# An antibody Fv against a lysine-rich face of a TUDOR domain protein

A single arginine stood among the many lysines of this site on the hypervirulence associated protein TUDOR domain-containing protein from Rhizobium. Aliphatic side chains and acidic residues shared the same strands and loops.

Target sequence: MPKQLNKGDEVDWTTSQGKTEGKVVKKQSSPTKIKGHEVKASAAKPQYIVESDKSGRRAAHRPAELNKR

Starting Fv: VH: EVQLQQSGVELVRAGSSVKMSCKASGYTFTSYAMNWVKQRPGQGLEWIGYNLPKFDIITYNEKFKGKTTLTVDKSSNTAYMQLRSLTSEDSAVYFCARSYGKSATKILGYWGQGTTLTVSS VL: DIQMTQIPSSLSASLGDRVSISCRASQDIEIFINWYQQKPDGTIKLLIYFNDDLQSGVPSRFSGSGSGTDYSLTISNLEQEDIATYFCQQDQDLPLTFGGGTKLEIK

Co-folded model of the target and the binder:
């Protein structure tokens, strides 16, 4: 089973600015576009929208790109 | 249960100032952003700004930056909004609204009942 | 600032109807849209956040959809308690901005 995350889970991920901490705010199970990039999410391969604790900035990530803390 | 209790109706003279309050309960006050929203009669909603006490962040809509001051008192779990140099344009209902989550600071998850301000000339 | 154009400004419908309210953003807001209900007594509550997620306690007859610049709130099987004014709000960029509102009446 792929790693499953839930809304509110504390996570970290890597950006061009370094390691960022935040929370999962949405499980995206359908295609969308975030930051000009196509997010090819599905029910079988969801992506997660995360939000930085300090900056409030948002990004979409695959489960493998997120570390649950 | 999250509750936001706003101060009562204000009737004030033009040119004066007013400070209204929003007392929070049912959650860790400092961990969530407190937003303020203006609703003029027959008009929509305007976002004024928010205060996020955990990081000492205060963010204003530029339109309101010279008009308003947002503060908090962490010991009493109360947020305040002061309006200065009042005119009839400031007559409105003002709401406080707590963010939906600790990270979802711009989603207005829980709302106070509103404070009605009437500015007389 | 991102402008939110909400239509219609008022809407009259019957109990049991299905209605939809539209919001168009002046630029791409990437699903970062929220919907609020203001009851006749003036109280406001969050209905939907992030385009299609329901707030806890909101009946499933409320739903949101859309992408890019075009979004909608749909209310199925209208009930008397749905008499309210509905607002969309974008949270893609500051300042946060709202649609002009849709006043829903039951005839």
């Amino acid at each position: 089973m792929p790693k499953q995350l839930n809304k509110g889970d504390e996570v970290d991920w890597t950006t061009s600015q370094g390691k960022t901490e935040g929370k999962v705010v949405k499980k995206q199970s359908s295609p969308t576009k975030i930051k000009g990039h196509e997010v090819k999410a599905s029910a079988a391969k969801p992506q997660y929208i995360v939000e930085s604790d300090k900056s409030g900035r948002r990004a979409a990530h695959r489960p493998a790109e997120l570390n649950k803390r | 249960e999250v509750q936001l209790q706003q101060s009562g109706v204000e009737l004030v003279r033009a040119g004066s100032s007013v400070k209204m309050s929003c007392k929070a309960s049912g959650y860790t006050f400092t961990s969530y952003a407190m937003n303020w929203v203006k609703q003029r009669p027959g008009q929509g909603l305007e976002w004024i700004g928010y205060n996020l006490p955990k990081f000492d962040i205060i963010t204003y809509n530029e339109k309101f930056k010279g008009k308003t001051t947002l503060t908090v008192d962490k010991s009493s779990n109360t947020a305040y909004m002061q309006l200065r140099s009042l005119t009839s344009e400031d007559s409105a209902v003002y709401f406080c609204a707590r963010s939906y989550g600790k990270s979802a600071t711009k989603i207005l998850g829980y709302w106070g009942q509103g404070t009605t301000l009437t500015v007389s000339s | 600032d991102i402008q939110m154009t909400q239509i219609p400004s008022s809407l009259s419908a019957s109990l049991g109807d299905r209605v939809s309210i539209s919001c168009r953003a002046s630029q791409d807001i990437e699903i970062f849209i929220n919907w609020y209900q203001q009851k006749p007594d003036g109280t406001i509550k969050l209905l939907i956040y992030f385009n299609d997620d329901l707030q806890s306690g909101v009946p499933s007859r409320f739903s949101g959809s859309g992408s890019g610049t075009d979004y909608s709130l749909t209310i199925s099987n209208l009930e008397q308690e749905d008499i309210a004014t509905y607002f969309c709000q974008q949270d893609q960029d500051l300042p946060l901005t709202f649609g002009g509102g849709t006043k829903l009446e039951i005839k």

The structures and binding effects described here, however plausible, were computed and not measured. Numbering is sequential along each chain. Binder residues carry HC (heavy chain) or LC (light chain), and residues without a prefix belong to the target.

In the starting model, the arginine, R58, lay against LC F32 and LC F50 and formed a salt bridge with LC D91. LC D52 and LC D53 paired with K26, while the heavy chain met K23, E51, D53 and K54. Each design was made from the best so far, called the baseline, and compared with it.

## 1. HC A104P

HC A104P scored level with the baseline and was not kept. In CDR-H3, the alanine backbone had hydrogen-bonded to E51. Proline, which has no amide hydrogen to donate, rested against V25 instead, so a nonpolar contact may have offset the lost bond.

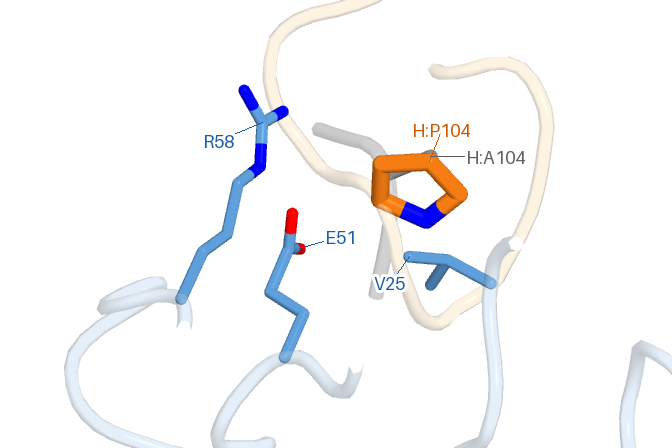
HC A104P near target V25, E51 and R58, with the old side chain gray, the new one orange and target residues blue. The close-ups each come from a single predicted structure, whose polar contacts are dashed; the text counts only contacts that most of the models share.

## 2. HC K102G/S103D and LC D91W

Combining HC K102G/S103D with LC D91W gave a design that scored below the baseline. Its position on the target was uncertain, leaving only the old contacts to interpret. Glycine removed the side chain that had touched K23, aspartate brought negative charge toward E51 and D53, and tryptophan could not form the salt bridge to R58. Any of these could have contributed.

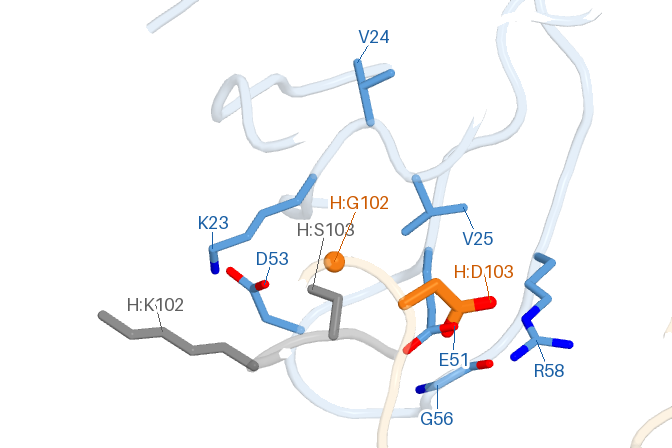
HC K102G/S103D, laid onto the earlier design's pose, near target K23, E51 and D53.

## 3. LC F32Y

LC F32Y was predicted to bind worse. The CDR-L1 phenylalanine had lain against I34 and R58, whereas the tyrosine variant could not be placed reliably. The only addition was a hydroxyl, which suggested little room for extra bulk or polarity there.

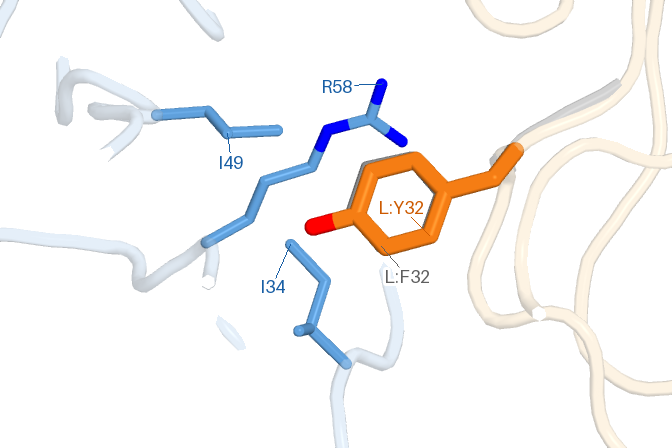
LC F32Y beside target I34, I49 and R58.

## 4. HC F55L/S103R and LC Y49K

HC F55L/S103R with LC Y49K also scored below the baseline, and no dependable complex emerged. Leucine shrank the CDR-H2 surface that had covered D53 and K54. Arginine might have complemented E51 but was also near K23, and the new framework lysine replaced a hydrogen-bond partner of K7 with a like charge. Adding cations to this basic face was a plausible cost, though not an isolated one.

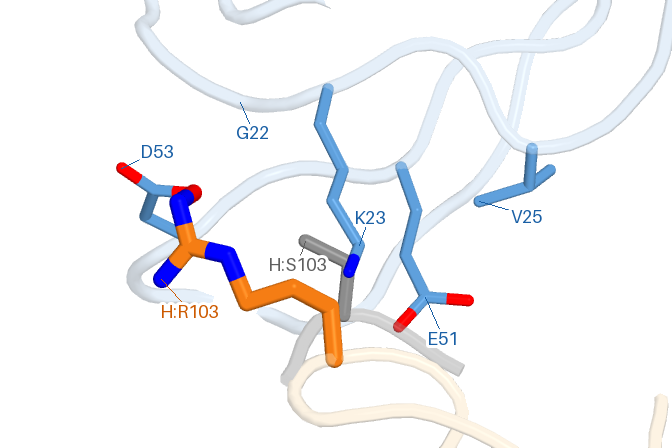
HC S103R near target K23, E51 and D53.

## 5. HC L52F

HC L52F left predicted binding about the same, and the baseline stayed. The CDR-H2 leucine had made no lasting contact with the target, consistent with a neutral change. The variant's pose was too uncertain to show what the ring did.

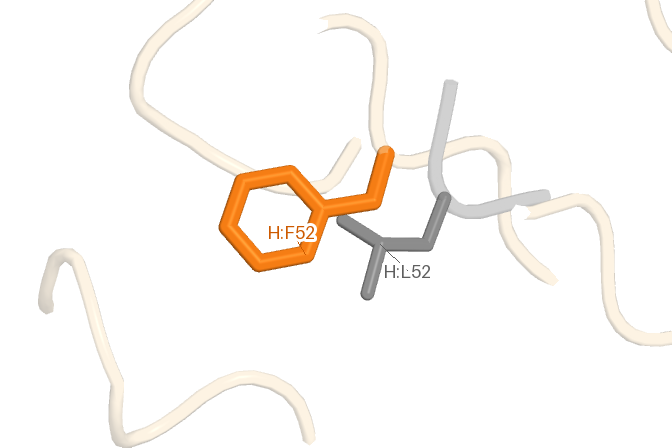
HC L52F, with no target residue close enough to be drawn.

## 6. LC I31F/F32I/D91E

The design carrying LC I31F/F32I/D91E was predicted to bind worse. It had no trustworthy pose. The edits enlarged the residue against K26, removed the ring beside I34 and R58, and lengthened the acid paired with R58. The negative charge survived, so shape seemed the likelier problem.

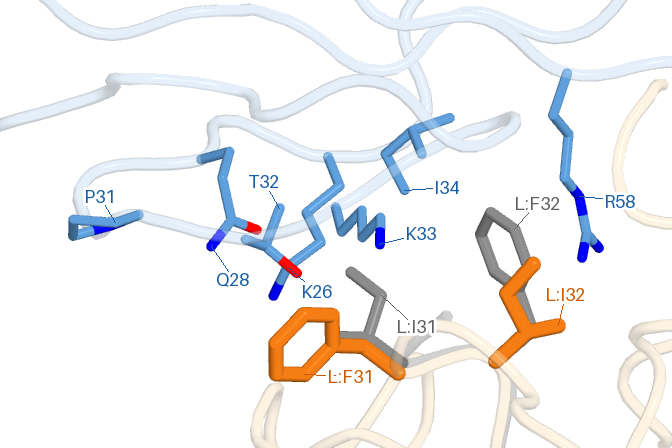
LC I31F/F32I, laid onto the earlier design's pose, near target K26, I34 and R58.

## 7. HC S103I/A104M and LC F50Y

HC S103I/A104M with LC F50Y scored about even with the baseline and was set aside. In CDR-H3, isoleucine still touched K23 and methionine reached V25, but the hydrogen bonds to D53 and E51 disappeared. The CDR-L2 tyrosine stayed against V25 and K26, adding hydrogen bonds to R58 and, through backbone, to K26. HC F55 lost touch with D53 and K54. Gains and losses apparently cancelled.

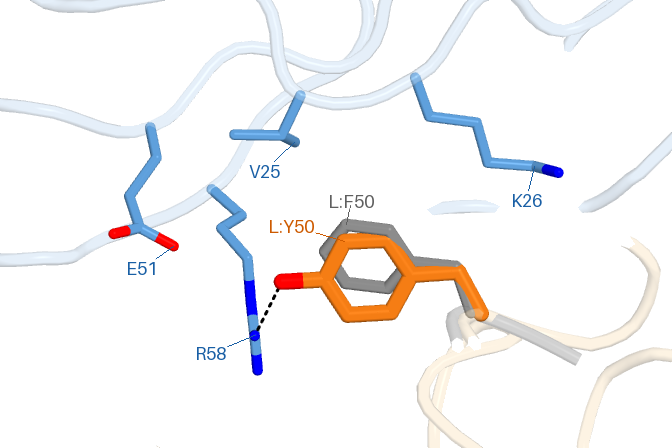
LC F50Y among target V25, K26, E51 and R58.

## 8. LC E30N/I31P/Q92D

LC E30N/I31P/Q92D scored above the baseline and replaced it. LC E30 had touched I34 and hydrogen-bonded to the K35 backbone; the shorter asparagine bonded to T32 and the K33 backbone. Proline kept the K26 contact of LC I31 and added I34 and I49, a nonpolar setting suited to its ring.

In CDR-L3, LC Q92 had lacked a stable partner, but aspartate formed a salt bridge and a backbone hydrogen bond with K35. Elsewhere, HC I57 met K54 and HC K106 bonded to the G56 backbone. Closer fit and charge pairing may both have helped, but the edits were not tested apart.

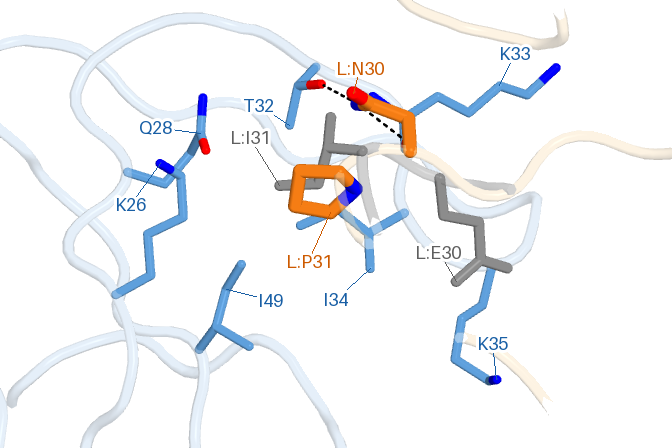
LC E30N/I31P near target K26, T32, K33, I34, K35 and I49.

## 9. HC F55I/I107T and LC F32M

With HC F55I/I107T and LC F32M, the design scored far below the new baseline. Its binding mode was unresolved. HC I107 had only grazed R58, while HC F55 had covered D53 and K54, and LC F32 had met I34, I49 and R58. Losing those flat aromatic surfaces was the more likely cause.

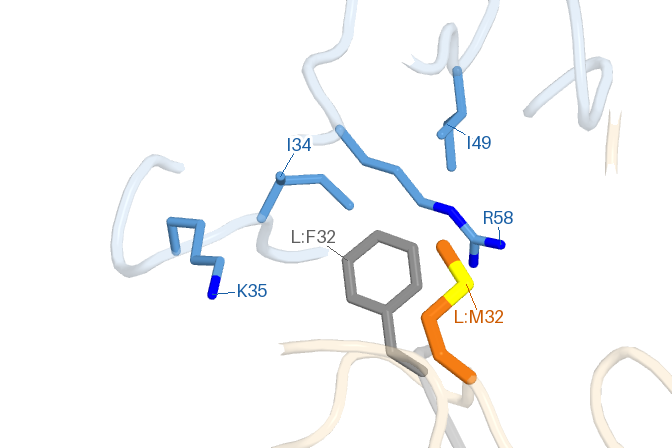
LC F32M near target I34, K35, I49 and R58.

## 10. LC P31G

LC P31G was predicted to bind worse, and the complex could not be modelled with confidence. Glycine removed the ring that had nestled against K26, I34 and I49, and allowed the backbone more freedom. Proline probably contributed through packing, loop restraint or both.

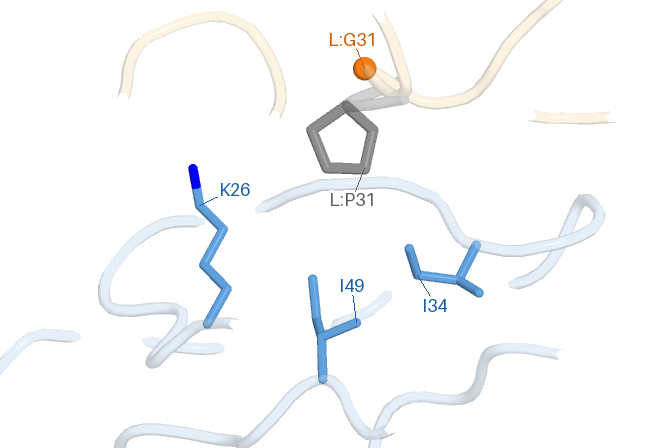
LC P31G near target K26, I34 and I49.

## 11. HC A104Y and LC F32M/F50Y

HC A104Y with LC F32M/F50Y scored far below the baseline. No reliable pose was found. A bulky tyrosine replaced an alanine that by now only brushed E51, and both rings against R58 were altered. LC F50Y had been tolerated in design 7, whereas LC F32M recurred from design 9, making the methionine a suspect without isolating it.

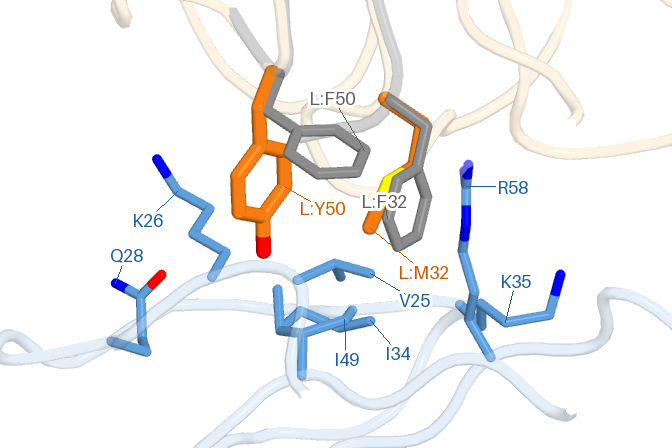
LC F32M/F50Y, laid onto the earlier design's pose, near target V25, K26, I34, I49 and R58.

## 12. HC T105G

HC T105G was predicted to bind better and became the baseline. The threonine had made a backbone hydrogen bond with E51, which glycine scarcely reached, and its neighbours changed contacts too. HC A104 gained a backbone-to-backbone hydrogen bond with D53, and HC S103 left K23 to lie against D53. HC K102 exchanged its packing against K23 for a backbone hydrogen bond. Glycine seemed to let CDR-H3 settle into a more favorable shape.

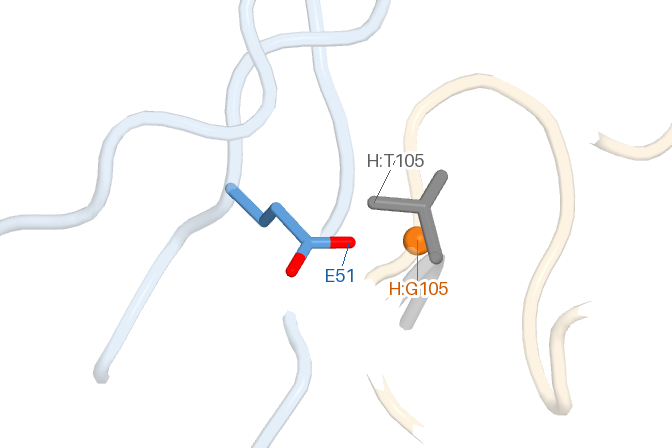
HC T105G beside target E51.

## 13. HC L52F/A104P/K106G

HC L52F/A104P/K106G scored far above the baseline and was carried forward. Where leucine had hardly reached D53, phenylalanine lay against K54, whose long aliphatic stem suits an aromatic ring. Proline gave up the backbone bond to D53 and fitted against K54, S55 and G56. Glycine sacrificed the contacts of HC K106 with G56 but removed a positive charge near R58.

HC S103 also gained a hydrogen bond to E51, and LC Y49 leaned against K7, while HC F55 left D53 and HC K102 lost its bond to K23. HC L52F and HC A104P had each been neutral in the starting Fv. The gain could therefore have reflected relief of repulsion, the altered loop context or cooperation among the edits.

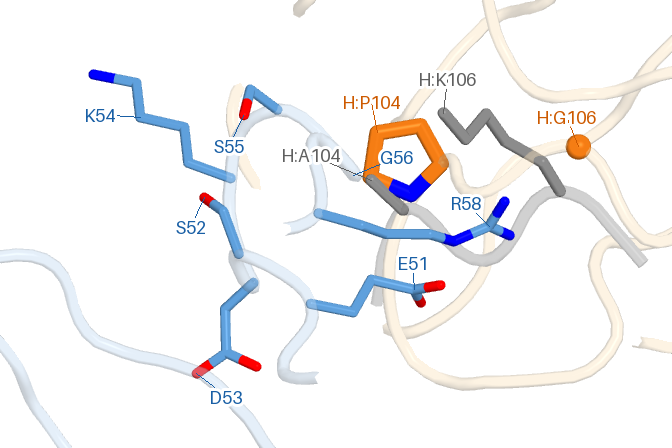
HC A104P/K106G near target K54, S55, G56 and R58.

## 14. HC D56G

HC D56G made no clear difference to predicted binding and was dropped. Neither residue at this CDR-H2 position held a contact with the target, so the aspartate appeared to contribute little despite the site's positive charge.

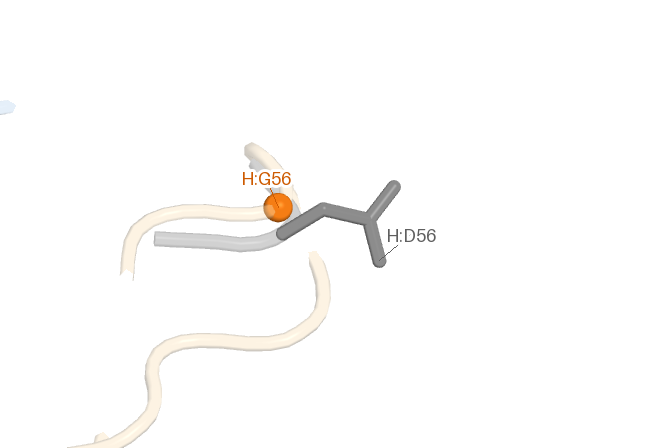
HC D56G, with no target residue near enough to be shown.

## 15. LC D93E

The conservative edit LC D93E scored below the baseline. Neither acid in CDR-L3 steadily engaged the target. LC Y49 no longer leaned against K7, but the contacts did not explain how the edit caused this.

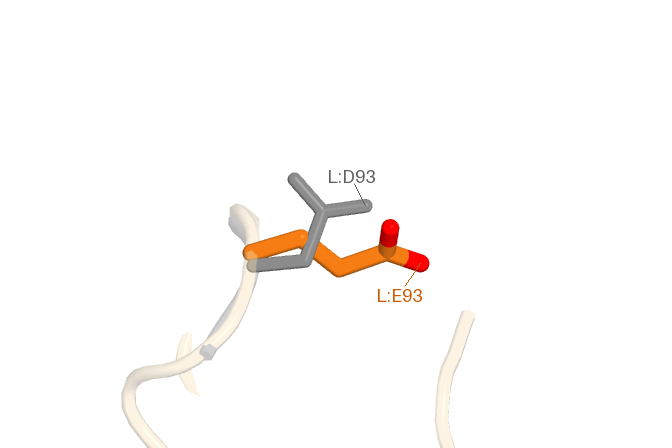
LC D93E, with no target residue within drawing distance.

## 16. HC S103N and LC N30D/F50Y

HC S103N with LC N30D/F50Y was predicted to bind far worse. Its placement was again uncertain. Asparagine enlarged the serine fitted against E51 and D53, and tyrosine added a hydroxyl to the ring contacting V25, K26 and R58. Aspartate removed the amide donor from the residue bonded to T32 and the K33 backbone. That loss could have mattered, but the effects were inseparable.

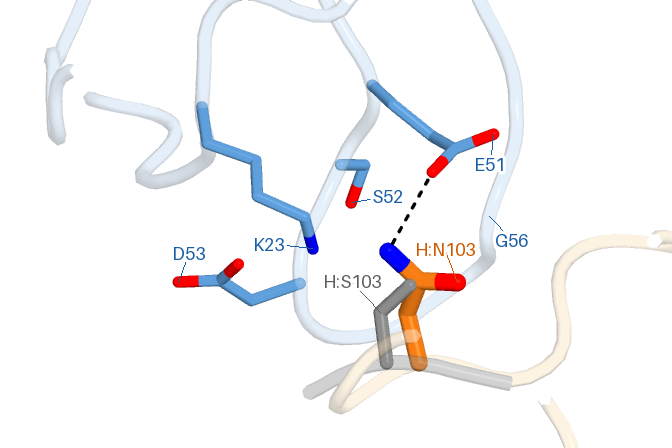
HC S103N near target K23, E51 and D53.

## The final design and what the target favored

Design 13 was the best overall and was predicted to bind far better than the start, with a confidently modelled interface. It carried HC L52F/A104P/T105G/K106G and LC E30N/I31P/Q92D.

Final Fv: VH: EVQLQQSGVELVRAGSSVKMSCKASGYTFTSYAMNWVKQRPGQGLEWIGYNFPKFDIITYNEKFKGKTTLTVDKSSNTAYMQLRSLTSEDSAVYFCARSYGKSPGGILGYWGQGTTLTVSS VL: DIQMTQIPSSLSASLGDRVSISCRASQDINPFINWYQQKPDGTIKLLIYFNDDLQSGVPSRFSGSGSGTDYSLTISNLEQEDIATYFCQQDDDLPLTFGGGTKLEIK

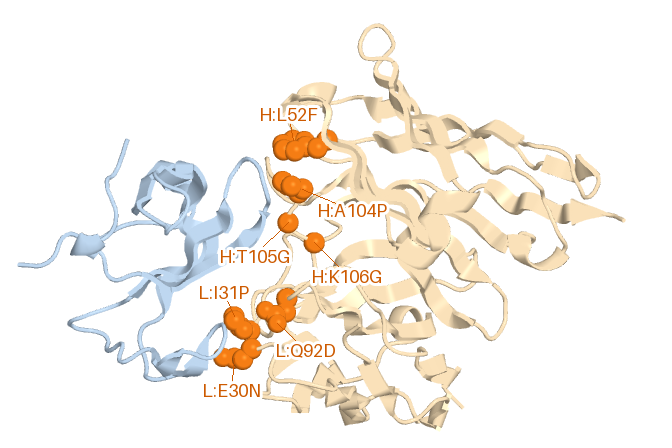
The whole final complex, with the target pale blue, the binder pale orange and side chains that differ from the start as orange spheres.

The predictions favored a light chain that met the target's basic residues with well-placed aspartates: LC D91 for R58, LC D92 for K35, and LC D52 and LC D53 for K26. Nonpolar rings supplied the packing, with LC P31 and LC F32 against I34 and I49, and LC F50 against V25, K26 and R58. The amide-bearing LC N30 bonded to T32 and the K33 backbone, and LC Y49 engaged K7.

In the heavy chain, the favored arrangement put hydrophobic HC F52, HC F55 and HC I57 against K54. A small hydroxyl residue, HC S103, met E51, and HC P104 followed the K54 to G56 loop, with glycines at HC 105 and HC 106.

Single edits argued against tyrosine at LC 32, glycine at LC 31 and glutamate at LC 93. Combined edits suggested, less firmly, avoiding the loss of the LC F32 ring or the LC D91 aspartate, and avoiding positive charge beside K7 or R58.